The binder covers a face of β-strands, along with the neighbouring loops, on a bacterial barstar (barnase inhibitor) domain-containing protein. This surface mixes aromatic and aliphatic side chains with polar and charged ones. The binder is a 74-residue, three-helix miniprotein that lays its third helix against the strands.

The target sequence: MKKIVWLSCDLGVKGDYESLYSWLDNHGARECGDSVAVLNYEFQEDLIEELKDDLGRNVGLAKRDRIYVIWQEDRKPKGRFLFGFRKAAPWAGYGSHEPVVDEET

The starting binder: DKKLEKIVKEAVKEVEKSIEEEFGEKVTINPKKAYKRFKKVAKEVGFKESELLDQAKMFLYAMVVNKMLKAENN

Predicted structure:
């Protein structure tokens, strides 16, 4: 089975970019700016578990590295972390937070 | 072209809603900037016309998530 997937990668300064970029290149991934890539991924049964296992075997992922995958189910975007999680800021809970996303660059 | 721009505007609205539902955060996506960026990606990847709306949604979702994660690092 094949699915188009979008990967959002957040590796630290010492991240294993060589292995990640080699993996992306081997899968024909296209660079989309801001550490986002798109590829057509071939899998047998479970897209998410196979992606997680594949990347985990091939990329030296550190404790704080994050890879988030976006795919489609029922014509709706779905997303989850393959590795990592959302971080809380050290000041979380002391003030108000109103995140705004602007694609202006 | 105007057809793609309408597709991207629709995708923006759906992604803003989906992000708020998933993350509990209100986000605003600039539709003109989203259109310019997606147009370039769609041409390079070669998405079919029938895929454009679905791929625009996934692209914008990925871009928003990437910005949210980068903001958390600071």
């Amino acid at each position: 089975m094949k699915k188009i997937v979008w990967l959002s990668c957040d590796l630290g300064v010492k991240g294993d970019y060589e292995s990640l970029y080699s993996w992306l290149d081997n899968h024909g991934a296209r660079e989309c700016g801001d550490s986002v890539a798109v590829l057509n991924y071939e899998f047998q049964e479970d897209l998410i578990e196979e992606l997680k296992d594949d990347l985990g075997r091939n990329v030296g992922l550190a404790k704080r590295d994050r890879i988030y995958v976006i795919w489609q189910e029922d014509r709706k975007p779905k997303g989850r972390f393959l590795f990592g999680f959302r971080k809380a800021a050290p000041w979380a809970g002391y003030g108000s937070h109103e995140p705004v996303v602007d694609e202006e660059t | 072209d105007k057809k793609l721009e309408k597709i991207v505007k629709e995708a923006v609205k759906e992604v803003e809603k989906s992000i708020e539902e998933e993350f509990g955060e209100k986000v605003t996506i600039n539709p003109k900037k989203a259109y310019k960026r997606f147009k370039k990606v769609a041409k390079e990847v070669g998405f079919k016309e029938s895929e454009l709306l679905d791929q625009a949604k996934m692209f914008l979702y990925a871009m928003v998530v990437n910005k949210m994660l980068k903001a958390e690092n600071n």

All structures and changes in binding here are computed predictions, with no measurement to confirm them. Each trial mutates the best binder so far, called the incumbent, and is compared with it.

Does L69I/K70F gain or lose affinity? In helix 3, Leu69 rests on target Arg66 and Phe81, while Lys70 grazes target Asp34 and Ser35. The variant loses a great deal of predicted affinity. Ile69 keeps target Phe81 and Phe70 finds new packing, but binder Phe23 leaves target Tyr68 and Arg86. A β-branched residue beside a bulky ring may seat the helix less well.

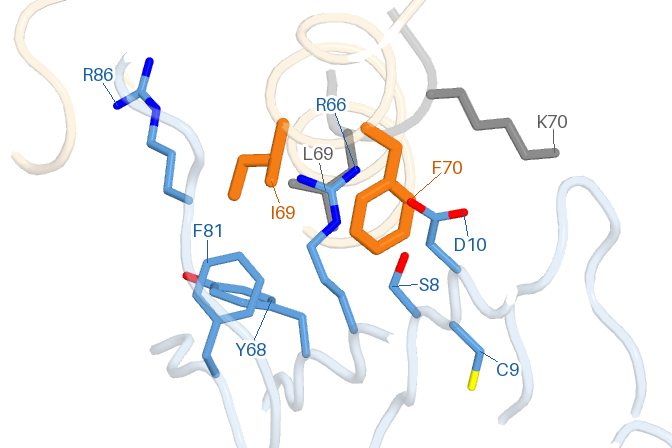
L69I/K70F near target Asp10, Arg66, Tyr68 and Phe81, with old side chains gray, new ones orange and target residues blue. The close-ups each come from a single predicted structure, whose polar contacts are dashed; some don't hold up in repeat predictions, and the text doesn't count them.

Is it true that E51Q/V65N leaves binding unaffected? Glu51 only brushes target Ile4, and Val65 sits against target Tyr68. No, predicted binding drops. Asn65 stays on the tyrosine and hydrogen-bonds to target Arg86, but that arginine loses its salt bridge with binder Glu25. The new bond may be poor compensation for putting an amide in a nonpolar contact.

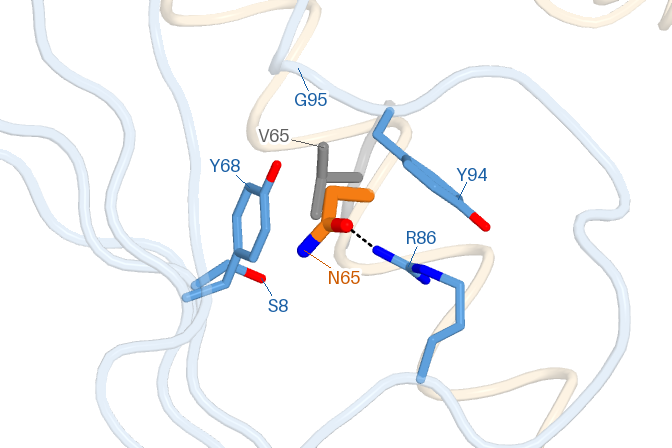
V65N beside target Tyr68 and Arg86.

N30D/E44R/E51R/E72D: keep or toss? Asn30 has no steady partner, Glu44 and Glu51 skim the target, and Glu72 forms salt bridges with target Arg66 and Arg86. Toss; modelled binding worsens. The shorter Asp72 keeps both bridges but misses the backbone of target Lys87, and binder Gln55 lets go of target Ile4 and Trp6. These losses may outweigh a new hydrogen bond from Arg44 to the backbone of target Glu31.

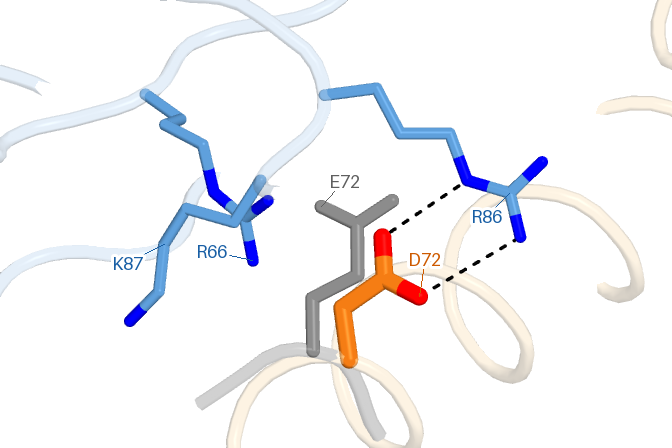
E72D beside target Arg66, Arg86 and Lys87.

Does V64F/L69W compromise binding? Val64 touches target Val101, and Leu69 lies against target Arg66 and Phe81. Yes, it is predicted to. Phe64 finds no steady partner, while Trp69 spreads across target residues including Ser8, Asp10, Tyr68 and Phe81. Binder Asn66 and Asn73 lose hydrogen bonds to target Ser8 and Arg66, respectively, which suggests that the large indole crowds its polar neighbours.

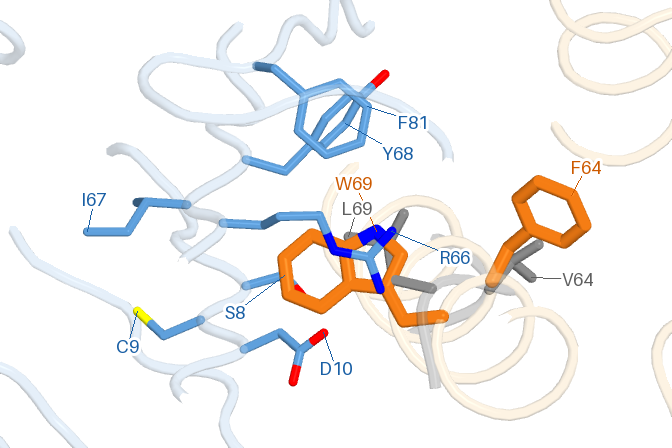
V64F/L69W with target Ser8, Asp10, Arg66, Tyr68 and Phe81.

Is A34M/V64A likely to be harmful? Ala34, in helix 2, has no lasting target contact, and Val64 meets target Val101. No, the prediction is that it helps, and this variant becomes the incumbent. Neither new side chain holds the target, but binder Phe59 reaches target Cys32, and the binder backbone gains hydrogen bonds to target Ser8 and Arg86. Other packing is lost, so the contacts offer no clear explanation; the helices may simply settle together differently.

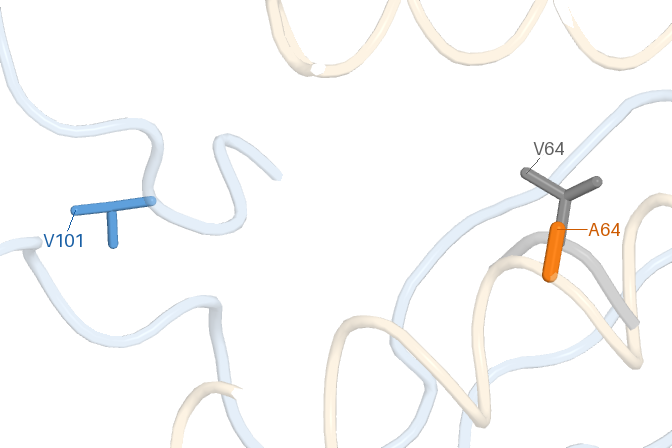
V64A with target Val101.

Would the binder do better or worse after Q55E/M58L/M63L/E72A? Gln55 hydrogen-bonds to target Trp6, Met58 nestles among target Trp6, Ile70 and Pro77, Met63 covers target Asp34 and Val36, and Glu72 pairs with target Arg66 and Arg86. Worse, by prediction. Both leucines keep the methionines' partners, but Glu55 loses the hydrogen bond and Ala72 loses both salt bridges. The missing polar contacts are a plausible cause, though no mutation is tested alone.

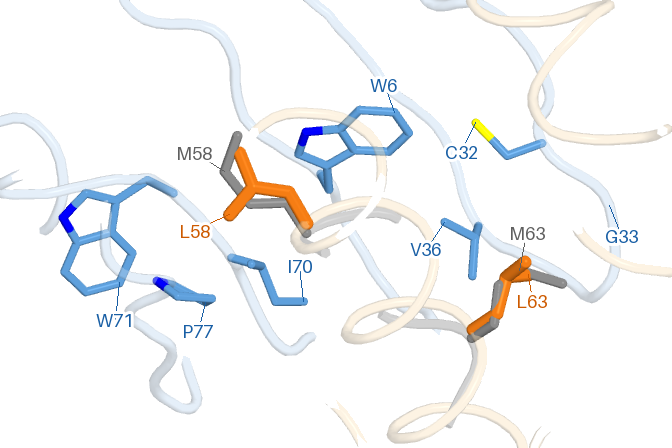
M58L/M63L among target Trp6, Val36, Ile70 and Pro77.

Does R37K/E44A/D54I/Q55I raise or lower affinity? Arg37 pairs with target Asp34, and Glu44 skims target Arg30 and Glu31. Asp54 bonds to target Gln72 and Arg75, and Gln55 to target Trp6. Predicted affinity rises, and all four mutations join the incumbent. Lys37 preserves the salt bridge, while Ala44 stays peripheral. Ile54 lies along target Gln72, Arg75 and Lys76, Ile55 covers target Ile4 and Trp6, and binder Phe47 and Met58 also reach Ile4. Nonpolar packing seems to suit this patch better than polar bonds that must compete with water, although the credit belongs to the set.

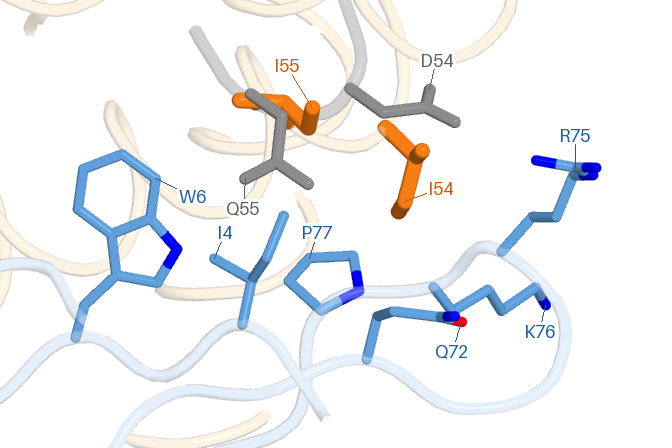
D54I/Q55I against target Ile4, Trp6, Gln72, Arg75 and Lys76.

Is it true that F23M/M58Q/K67W/E72Q makes no difference? Phe23 leans on target Tyr68 and Arg86, Met58 fills the patch around target Trp6 and Ile70, Lys67 has no steady partner, and Glu72 bridges target Arg66 and Arg86. No, computed binding falls sharply. Gln58 hydrogen-bonds to target Trp6 but gives up much of the packing, Gln72 forms no salt bridges, and Met23 leaves the ring's former partners. A bond from Trp67 to target Asp34 apparently cannot repay losses in so many places.

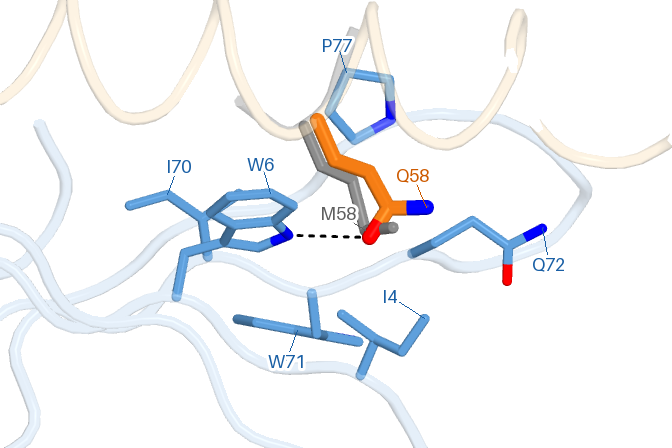
M58Q among target Ile4, Trp6, Ile70, Gln72 and Pro77.

N30Y/F59S: keep or toss, binding-wise? Asn30 sits in a loop with no regular target contact, and Phe59 presses on target Trp6. Toss; predicted binding is far worse. Tyr30 remains unengaged. Ser59 hydrogen-bonds to the tryptophan, but binder Val41 comes off it and Lys37 loses its bridge to target Asp34. Serine probably leaves a gap where the ring supported both the interface and helix 2.

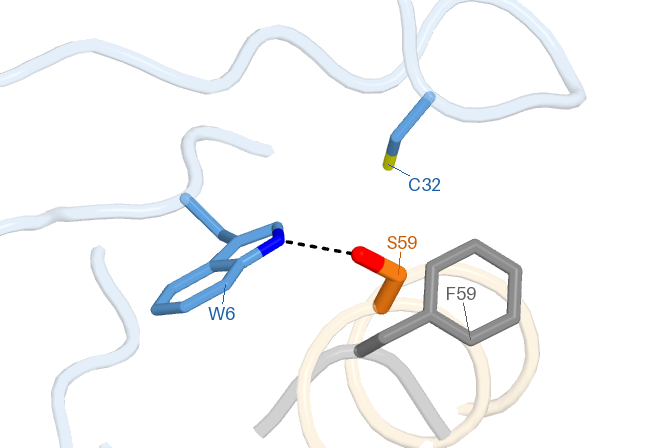
F59S beside target Trp6 and Cys32.

Does F23M/A62D compromise binding relative to the incumbent? Phe23 contacts target Tyr68 and Arg86, and Ala62 tucks against target Trp6 and Ile70. Yes, severely in the prediction. The binder adopts a different pose, with Met23 off the target and Asp62 hydrogen-bonded to target Trp6. The cost of burying a charge where a methyl group fitted could explain the rearrangement.

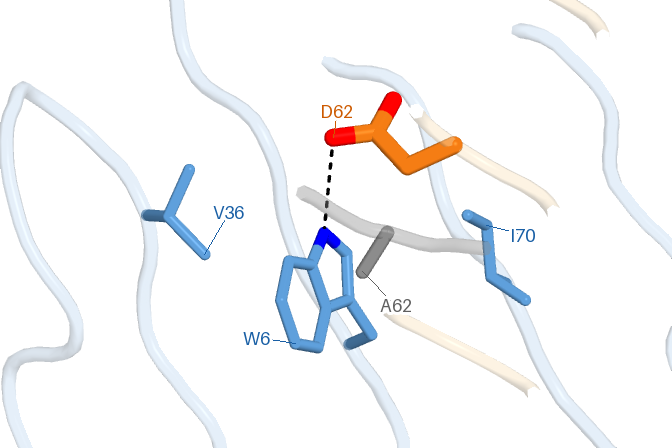
A62D near target Trp6, Val36 and Ile70.

Is I29R/F47D likely to hurt? Both positions lie in loops, where Ile29 has no stable target contact and Phe47 covers target Ile4 and Trp6. Yes, it is expected to hurt badly. Neither new residue engages the target, and binder Ile55 and Met58 also lose target Ile4. The phenyl ring probably closes off a hydrophobic cluster that aspartate cannot sustain.

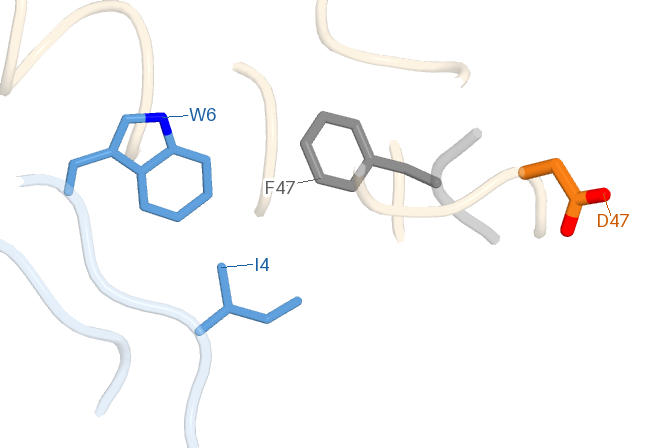
F47D beside target Ile4 and Trp6.

Would binding be better or worse after F23Q/F59I? Phe23 rests on target Tyr68 and Arg86, and Phe59 on target Trp6. Much worse, according to the computation. The binder cannot be placed reliably, so there are no new contacts to interpret. Removing aromatic support from two separate patches may be too much at once.

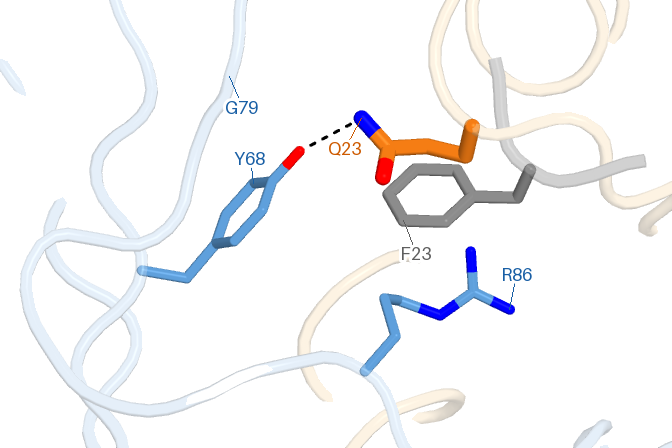
F23Q with target Tyr68 and Arg86.

Does V27Y/A44E gain or lose affinity? Val27 has no steady target partner, and Ala44 just reaches target Arg30. Neither; predicted affinity is about the same, and the incumbent stays. Tyr27 is also unengaged, and Glu44 only brushes target Arg30 and Glu31. Since glutamate returns here without evident cost, E44A probably contributes little to the earlier gain.

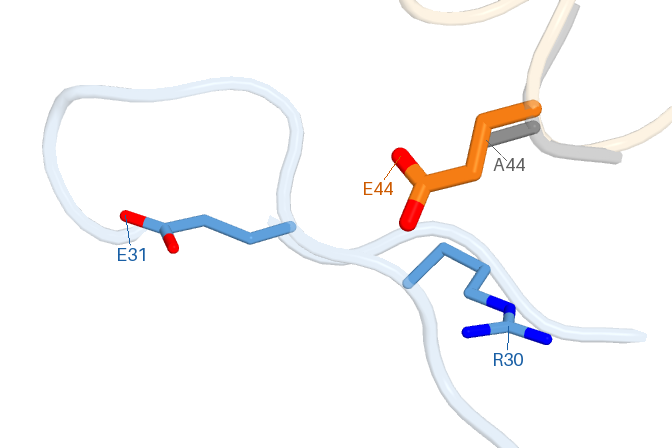
A44E near target Arg30 and Glu31.

Is it true that K37D/I54D/F59H/A64I leaves binding as it is? Lys37 pairs with target Asp34, Ile54 lies along target Gln72, Arg75 and Lys76, Phe59 meets target Trp6, and Ala64 has no partner. No, modelled binding drops steeply. Asp54 restores a salt bridge to target Arg75, but Asp37 disengages, His59 trades the tryptophan for target Cys32, and binder Val41 and Val45 lose their packing. Charge repulsion at 37 and a more polar ring at 59 may together loosen helix 2.

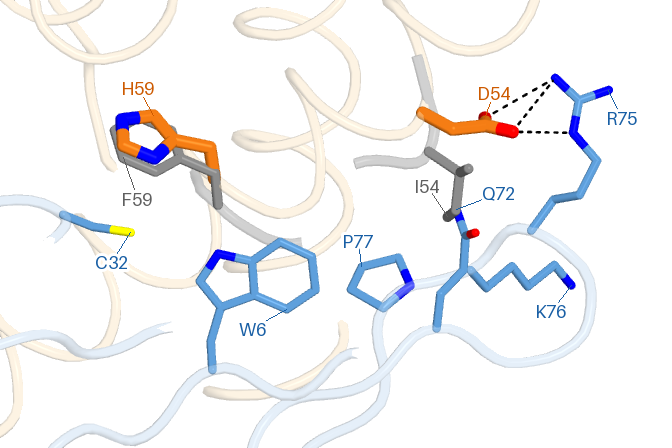
I54D/F59H with target Trp6, Cys32, Gln72 and Arg75.

F23I/I54L/M68L/K70E: keep or toss? Phe23 sits on target Tyr68 and Arg86, and Ile54 on target Gln72, Arg75 and Lys76. Met68 grazes target Arg86, and Lys70 bonds to the backbone of target Cys9. Either; predicted binding is essentially unchanged, so the incumbent remains. Leu54 keeps most of the packing, Ile23 makes only light contact, and Leu68 and Glu70 make none that lasts. A new salt bridge from binder Glu51 to target Arg75 may offset the losses.

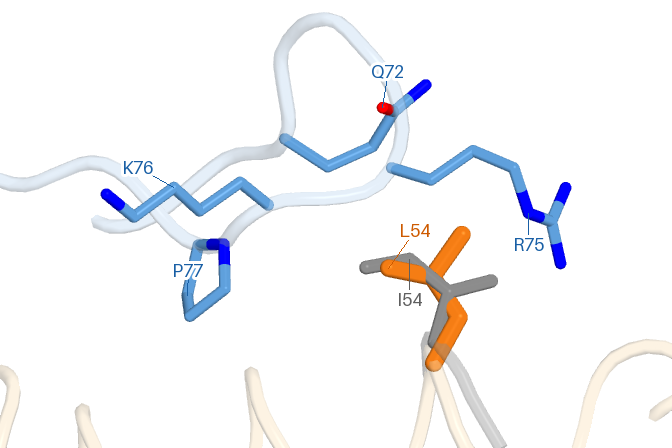
I54L beside target Gln72, Arg75 and Lys76.

Does F23W/E25Y/M58I/K70L compromise binding? Phe23 touches target Tyr68 and Arg86, Glu25 pairs with that arginine, Met58 stretches from target Ile4 to Pro77, and Lys70 bonds to target Cys9. Yes, the predicted loss is large. Trp23 adds contacts, but Tyr25 cannot keep the salt bridge, Ile58 misses target Ile4 and Trp71, and Leu70 loses the hydrogen bond. Binder Ile55 and Ala62 also lose packing, hinting that a short, branched residue at 58 fits the cluster poorly.

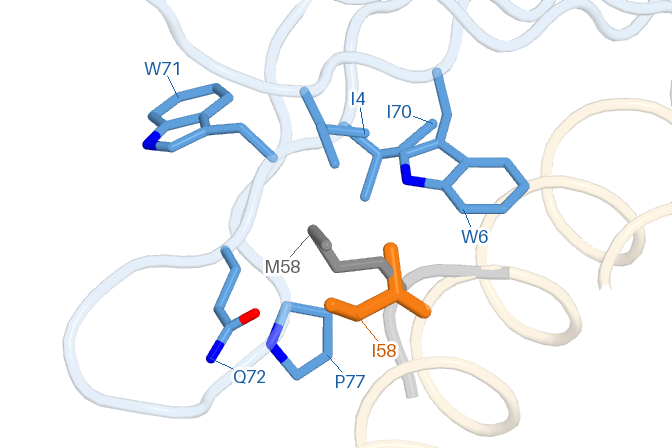
M58I among target Ile4, Trp6, Ile70 and Trp71.

Is V27F/L69D likely to be harmful? Val27 holds nothing on the target, whereas Leu69 sits among target Arg66, Tyr68 and Phe81. Yes, it is predicted to be very harmful. No dependable binding arrangement emerges. Because position 27 accepts tyrosine in an earlier trial, suspicion falls on Asp69, which would bring a charge against aromatic rings.

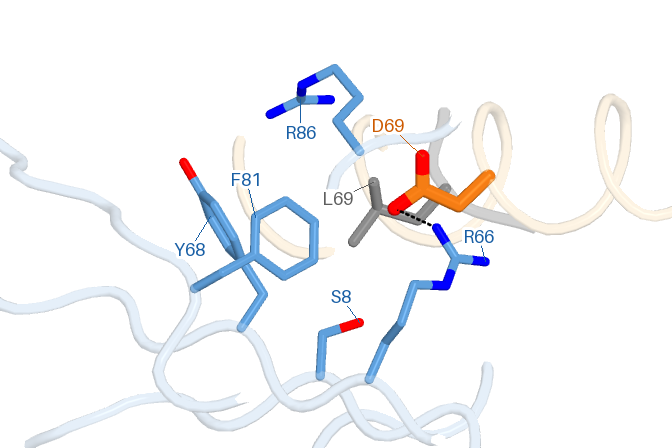
L69D with target Arg66, Tyr68 and Phe81.

Would the binder bind better or worse after M34A/K67A? Neither Met34 nor Lys67 touches the target steadily. Far worse, in the prediction. The alanines make no contact either, while binder Met58 loses target Ile4 and Leu69 loses target Tyr68. These changes hardly explain so large a drop; an effect on the binder's own fold is possible.

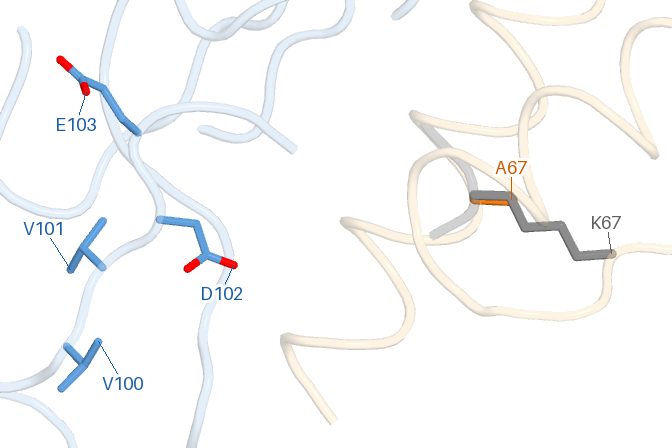
K67A with target Val101, Asp102 and Glu103.

Does A62R/M63Q/A64K/E72D gain or lose affinity? Ala62 fits against target Trp6 and Ile70, Met63 touches target Val36, Ala64 has no partner, and Glu72 engages target Arg66, Arg86 and Lys87. It loses heavily in computed affinity. The pose shifts, Gln63 disengages, Asp72 retains only target Arg86, and binder Phe23 and Glu25 lose their partners. Arg62 still lies on the strands, where its bulk and charge may push the helix out of place.

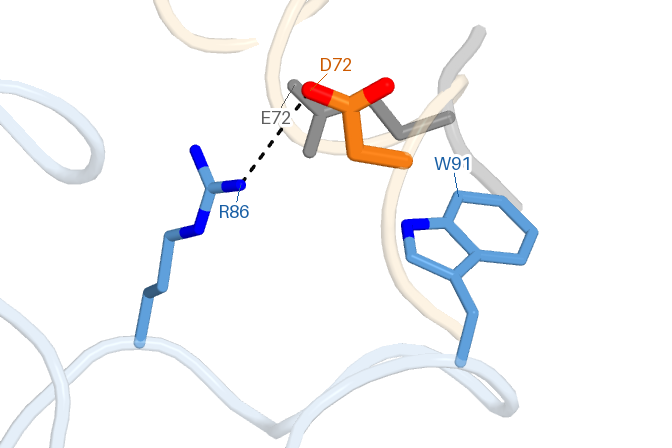
E72D near target Arg86 and Trp91, with the old binder laid onto the new pose.

The best design overall carries A34M/R37K/E44A/D54I/Q55I/V64A. It is predicted to bind far better than the starting binder, and its interface is modelled with confidence.

Its sequence: DKKLEKIVKEAVKEVEKSIEEEFGEKVTINPKKMYKKFKKVAKAVGFKESELLIIAKMFLYAMAVNKMLKAENN

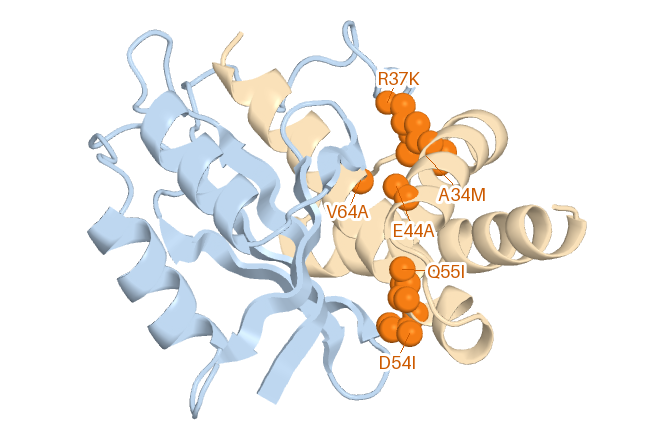
The whole final complex, with the target pale blue, the binder pale orange and side chains that differ from the start as orange spheres.

The predictions favor a close hydrophobic cover over target Ile4, Trp6 and Ile70. The binder supplies it with aromatic rings at 47 and 59, isoleucine at 55, a long, flexible methionine at 58 and a small alanine at 62, flanked by isoleucine or leucine at 54. Around target Tyr68 and Phe81, they favor moderately sized nonpolar residues, the binder's Val65 and Leu69.

At the rim, the favored design matches charges, with a positive residue at binder position 37 for target Asp34, Glu25 for target Arg86, and Glu72 for target Arg66 and Arg86. Binder Asn66 and Asn73 add hydrogen bonds. Positions 27 and 44 look tolerant, and 23 and 70 accept some substitutions, whereas binder Met34 and Lys67 seem worth retaining despite having no steady target contact.

Every trial combines mutations, so these preferences are inferences. Taken together, the predictions argue against placing polar or charged groups in the hydrophobic patches, adding bulk at 62 or 69, and shortening or neutralizing binder Glu72, even when the variant picks up a new contact along the way.